# Fitting a helical minibinder to a bacterial SUI1 domain-containing protein

This site on a bacterial SUI1 domain-containing protein poses a problem of mixed chemistry. Its helices present methionine, alanine and leucine among histidines, tyrosines and basic residues, while neighboring loops offer a tryptophan and exposed backbone. A binder has to cover the nonpolar surface without stranding polar groups away from water.

Target sequence: MSDRPVYSTDPDWGKPGTPRQPEPVRLCFARGAKGSGVTRMERLVMHPTHKDRMLSALKKHLGCGGTLKDGSFEFQGDHRDKLEKYLLGQGYKVRRVGG

Starting binder, 94 residues: SREELEEEIRSLERLLERIREISDDESEEQLFRNMDEIFRLLEENGFTGLARIWREEFYSQPREEADFHFIQAQIGILRILEDLLEELQRRLRQ

All structures and changes in binding described here come from computation, not measurement.

The starting binder engages mainly through helix 4. Its F68, I71 and I75 lie against the target stretch from M46 to H61, and its L78, R79 and E82 gather around target H50. Helix 3 meets the target loop at G14 and P16. Each candidate makes one or more swaps in the template, meaning the best binder so far, and is compared with it.

## 1. D67→P

Checked in silico, D67→P looks like a downgrade. Binder D67, in helix 4, forms a salt bridge with target K60. Proline removes the charge and restricts the backbone, and either could matter, but the candidate cannot be placed reliably enough to tell. The template keeps D67.

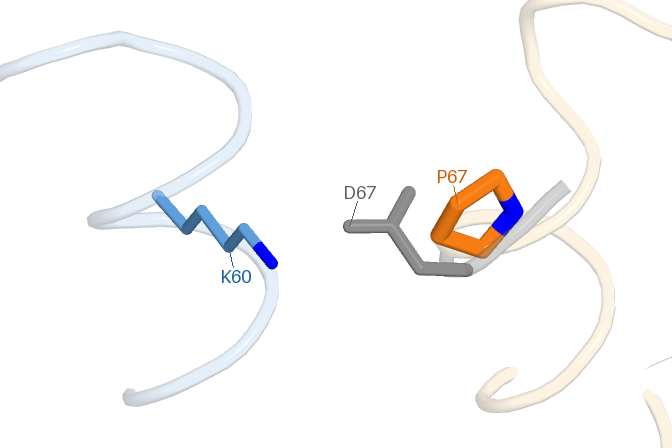
D67→P laid onto the template's pose, with the old side chain gray, the new one orange and target K60 blue. In every panel, a dashed line is a polar contact in that particular model; the text follows the consensus of the predictions, so the two can differ.

## 2. E4→D/E82→V

With E4→D/E82→V, the binder is predicted to be far looser than the template. Binder E4, in helix 1, has no lasting target contact, whereas E82 rests against target H50 and hydrogen-bonds to it. Valine cannot make that bond, so it is the likelier culprit, although the swaps are not separated and no dependable pose emerges. Neither is kept.

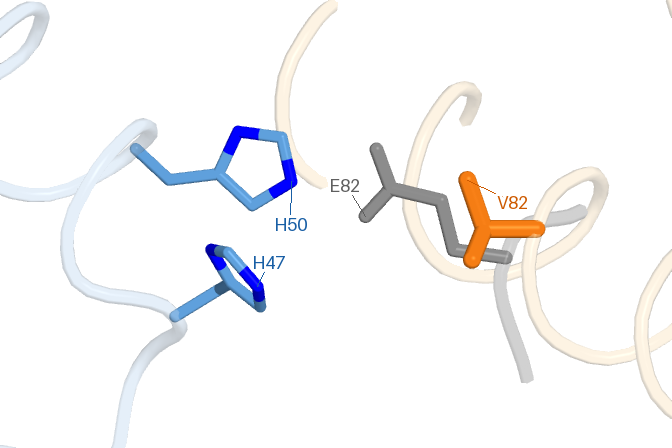
E82→V beside target H47 and H50.

## 3. E7→K/R79→K

The computed outcome of E7→K/R79→K is a loss of target engagement. Binder R79 lies against target H50, and lysine preserves its charge but not its flat guanidinium group. Binder E7 makes no steady contact, though reversing its charge could disturb helix 1. With the candidate's placement uncertain, the cause stays open and the template stands.

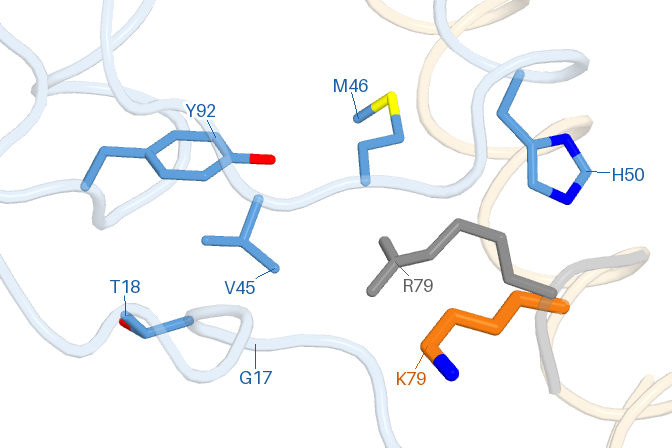
R79→K among target G17, T18, V45, M46, H50 and Y92.

## 4. Q72→F

Q72→F is expected to make the binder hold the target about as well as before. In helix 4, Q72 touches target Y86 and hydrogen-bonds to it. Phenylalanine instead meets target M54 and Q90, while binder R91 loses touch with target Y7. New nonpolar contact plausibly offsets what is lost. The swap is not carried forward.

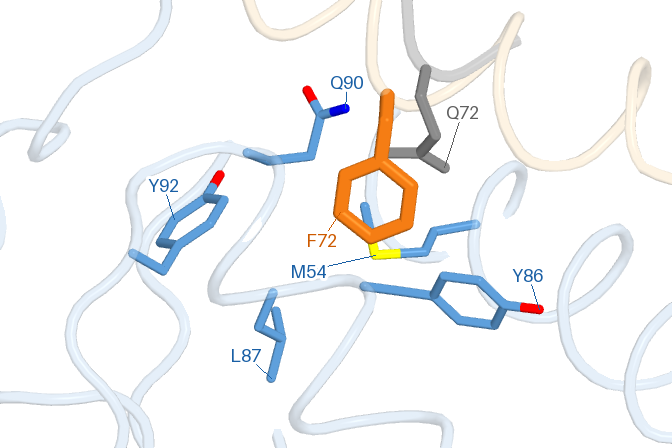
Q72→F with target M54, Y86, L87, Q90 and Y92.

## 5. E8→D

Predicted affinity for E8→D is essentially unaltered. Neither acid makes a persistent target contact from this helix 1 position in these models, and the charge is conserved. Binder R91 again parts from target Y7, which suggests that this contact contributes little. The template keeps E8.

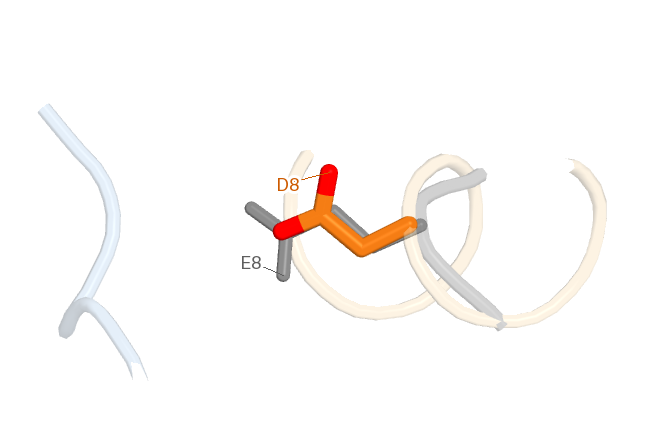
E8→D with the old binder laid onto the new pose and no target residue near enough to draw.

## 6. G46→W/L84→Y

In silico, G46→W/L84→Y looks like a step down. Binder G46 sits in a loop without steady target contact, and L84, in helix 4, leans on target Y7. Tryptophan may strain a turn suited to glycine, or tyrosine may crowd the interface. There is no trustworthy pose to distinguish these ideas, and both swaps are dropped.

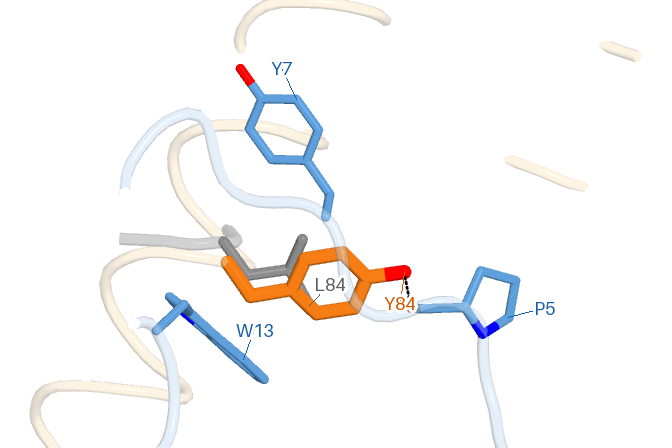
L84→Y near target P5, Y7 and W13.

## 7. E57→Y

With E57→Y, the modelled binder is likely tighter than the template. In helix 3, E57 lies against target P16, whereas tyrosine reaches target G89 and Q90 at the end of a helix. An aromatic ring offers a broad face to backbone and amide groups, and probably covers this surface without the cost of burying a charge. This candidate becomes the template.

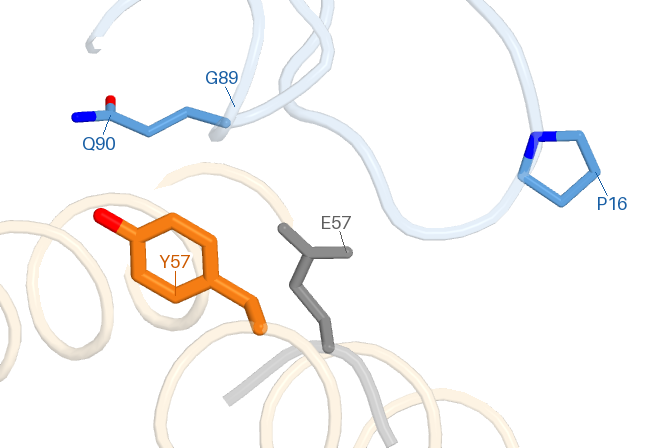
E57→Y with target P16, G89 and Q90.

## 8. R79→N/R91→L

The predicted outcome of R79→N/R91→L is a large improvement in engagement. In the current template, binder R79 touches target P19 and M46 and hydrogen-bonds to target Y92 and the backbone of R20 and V45. The shorter asparagine nestles against target M46 and H50 and bonds to the backbone of H47. Farther along helix 4, L91 meets target D3, where R91 has no steady partner.

The pose also shifts. Binder G46 and F47 leave target R4, F47 settles against target Y7 and W13, and binder L50 reaches W13 too. A compact, neutral residue at 79 may let the helix seat better, but the credit belongs to the pair. Both swaps enter the template.

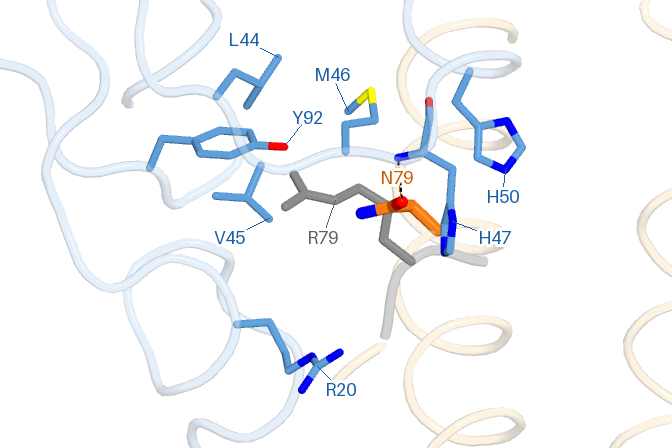
R79→N among target R20, L44, V45, M46, H47, H50 and Y92.

## 9. I53→R/I80→F

I53→R/I80→F is expected to make the binder grip the target less well. In helix 3, position 53 trades contact with target K15 for P16. In helix 4, phenylalanine keeps isoleucine's contact with target W13 but loses G14. Binder L50 also leaves target G14, and binder R52 loses its bond to the target P11 backbone. Disruption along this loop seems to outweigh a new hydrogen bond from binder Q72 to target Q90. Neither swap is kept.

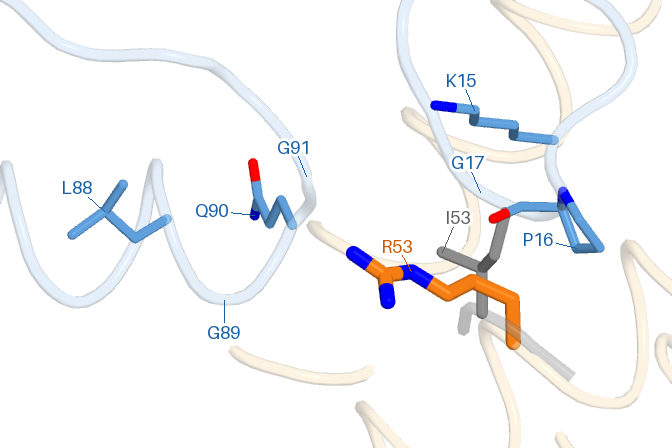
I53→R with target K15, P16, G17, L88, G89, Q90 and G91.

## 10. F68→K

Computed affinity for F68→K is severely compromised. Binder F68 occupies a largely nonpolar patch formed by target A57, L58, H61 and Y86. The candidate has no reliable pose, but a reasonable inference is that a flexible, charged chain cannot replace the ring there. F68 stays.

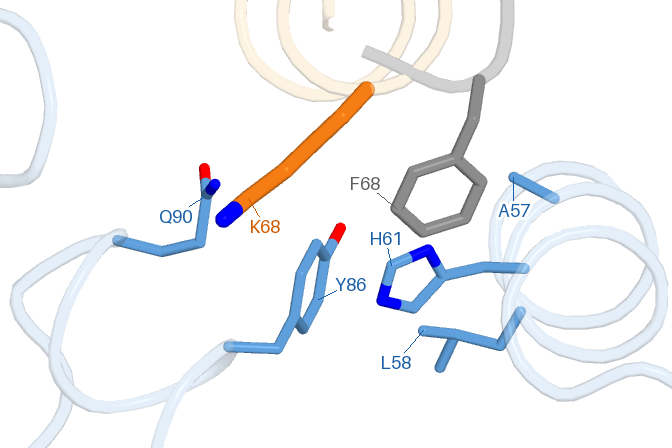
F68→K facing target A57, L58, H61, Y86 and Q90.

## 11. F47→L/E65→T

Checked computationally, F47→L/E65→T looks like a major downgrade. Both positions lie in binder loops. F47 spans target Y7 and W13, while leucine reaches only Y7. Threonine preserves E65's contact with target H61, and binder E82 gains one with target H47. Losing the tryptophan contact is the most visible explanation, though the threonine may share the blame. The template is unchanged.

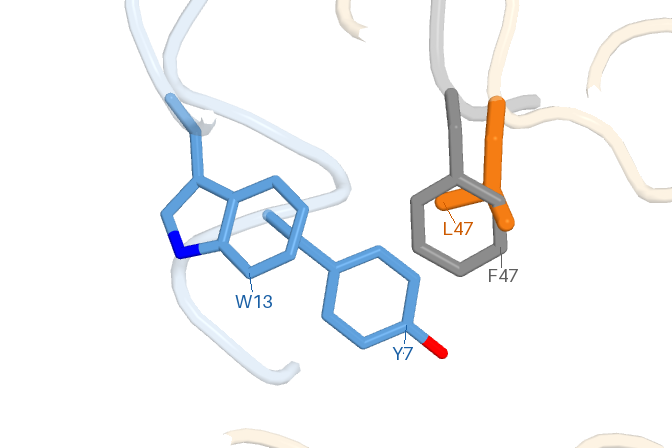
F47→L beside target Y7 and W13.

## 12. I71→Y/D83→E

With I71→Y/D83→E, binding is predicted to be much looser than the template's. In helix 4, I71 fits against target R53 and A57, and D83 forms a salt bridge with target R20. Tyrosine may be too bulky, and glutamate's extra carbon may misplace the charge. The model cannot settle on a placement that would test either idea, and both swaps are discarded.

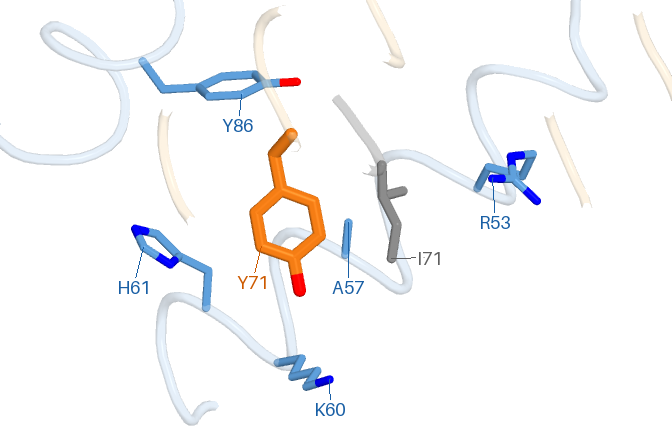
I71→Y with target R53, A57, K60, H61 and Y86.

## 13. N79→H

The modelled outcome of N79→H is a large loss of engagement. Histidine only grazes target V45, M46 and H50, and lacks asparagine's bond to the target H47 backbone. Binder E82 no longer rests against target H50, and binder R52 loses its bond to target P11. This lone swap suggests that position 79 depends on exact size and hydrogen-bond geometry as well as polarity. N79 stays.

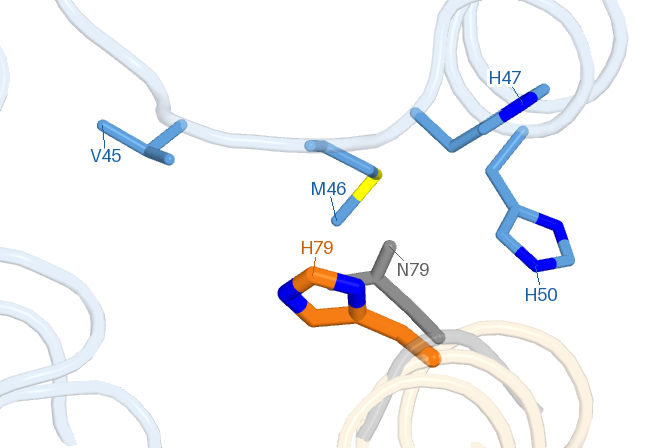
N79→H near target V45, M46, H47 and H50.

## 14. E82→D

E82→D is predicted to make little difference to binding. Aspartate retains the hydrogen bond to target H50, while its shorter chain rests against target H47 instead of H50. The bond therefore seems more important than the length of the acid that supplies it. The template keeps E82.

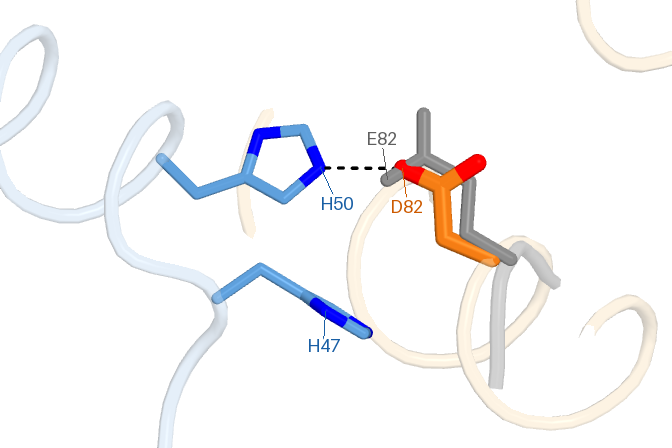
E82→D beside target H47 and H50.

## 15. Q61→M/F68→D

Expected affinity for Q61→M/F68→D is greatly reduced. Binder Q61, in a loop, only brushes target Y86, whereas F68 covers the patch around target A57 and L58. No credible pose is available, and methionine's effect is not isolated. Still, burying aspartate is costly, and with candidate 10 this suggests that the patch disfavors either charge. Both swaps are dropped.

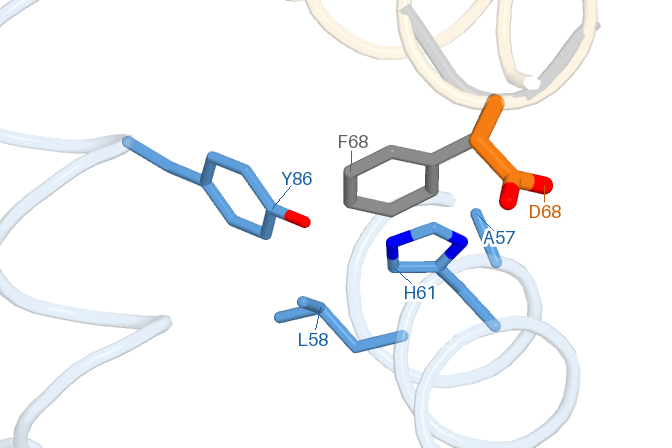
F68→D laid onto the template's pose, with target A57, L58, H61 and Y86.

## 16. E82→P

In silico, E82→P looks like a steep downgrade. Proline makes no steady contact, so the bond to target H50 disappears. Binder L78 also leaves that histidine, and binder L50 leaves target W13. New contacts from binder I53, W54 and Q72 to target D12, P16 and Q90, respectively, do not compensate. Lacking a backbone NH, proline probably distorts helix 4 as well. E82 stays.

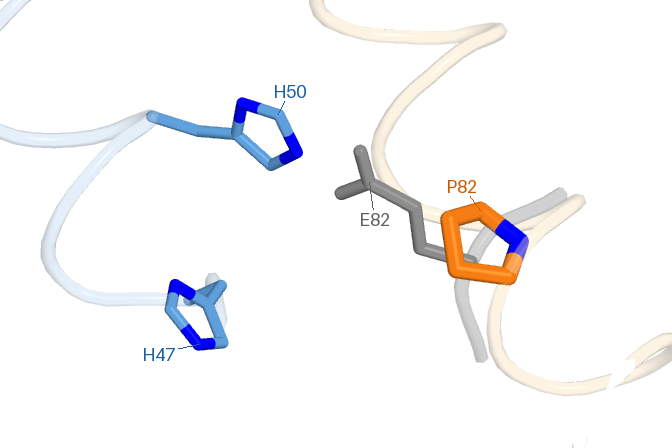
E82→P beside target H47 and H50.

## 17. I53→Q/Q72→M

With I53→Q/Q72→M, the binder is predicted to be tighter than the template. Glutamine at 53 keeps the contact with target K15 and adds a hydrogen bond to the target Q90 backbone. Binder Q72 only skims target M54, A57 and Q90 in this template, while methionine settles against M54. Either gain could outweigh the contacts lost between binder L50 and target W13 and between binder R52 and target P11. Both swaps are carried forward.

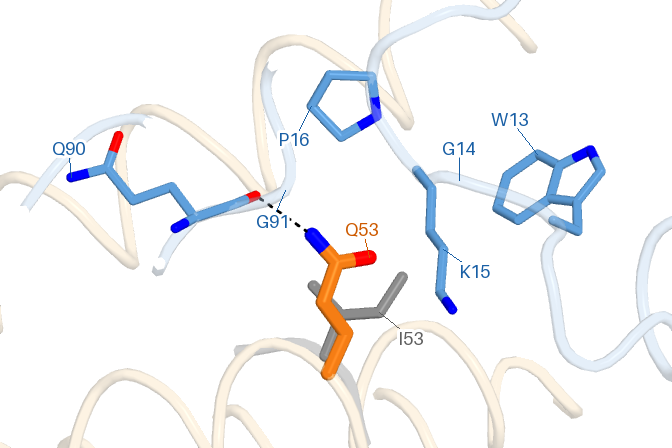
I53→Q with target W13, G14, K15, P16, Q90 and G91.

## The resulting design

Candidate 17 is the best of the series. It carries I53→Q/E57→Y/Q72→M/R79→N/R91→L, ranks far above the start in predicted binding, and has a confidently modelled interface.

Final sequence: SREELEEEIRSLERLLERIREISDDESEEQLFRNMDEIFRLLEENGFTGLARQWREYFYSQPREEADFHFIMAQIGILNILEDLLEELQRLLRQ

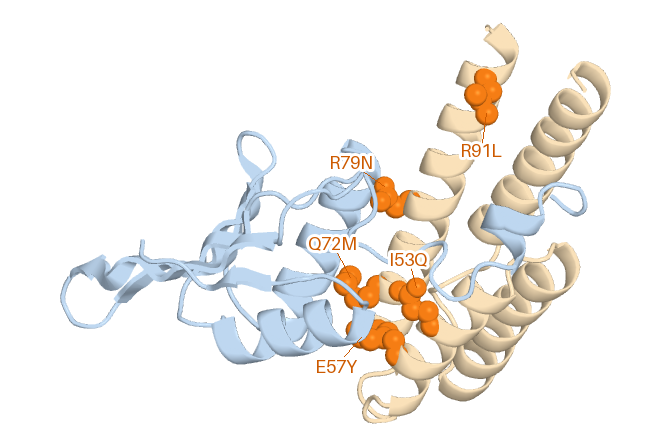
The whole final complex, with the target pale blue, the binder pale orange and side chains that differ from the start as orange spheres.

## What this target wants from a binder

The predictions favor a nonpolar face on binder helix 4: aromatic F68 against target A57, L58, H61 and Y86, with I71, M72 and I75 covering the surface around target M54 and A57. Beside that face they favor precisely placed polar groups, namely a small amide at binder 79 for the target H47 backbone and an acid of either length at 82 for target H50. Binder D24 and D83 pair with target R53 and R20, though neither is tested alone.

Outside helix 4, the models favor tyrosine at binder 57 against target G89 and Q90. Paired swaps give less direct support to an aromatic ring at binder 47 for target W13 and a neutral hydrogen-bonding side chain at 53.

The clearest things to avoid, by these predictions, are charge at binder 68, histidine at 79 and proline at 67 or 82. Larger aromatic residues at binder 46, 71, 80 and 84 also deserve caution, although each appears only alongside another swap.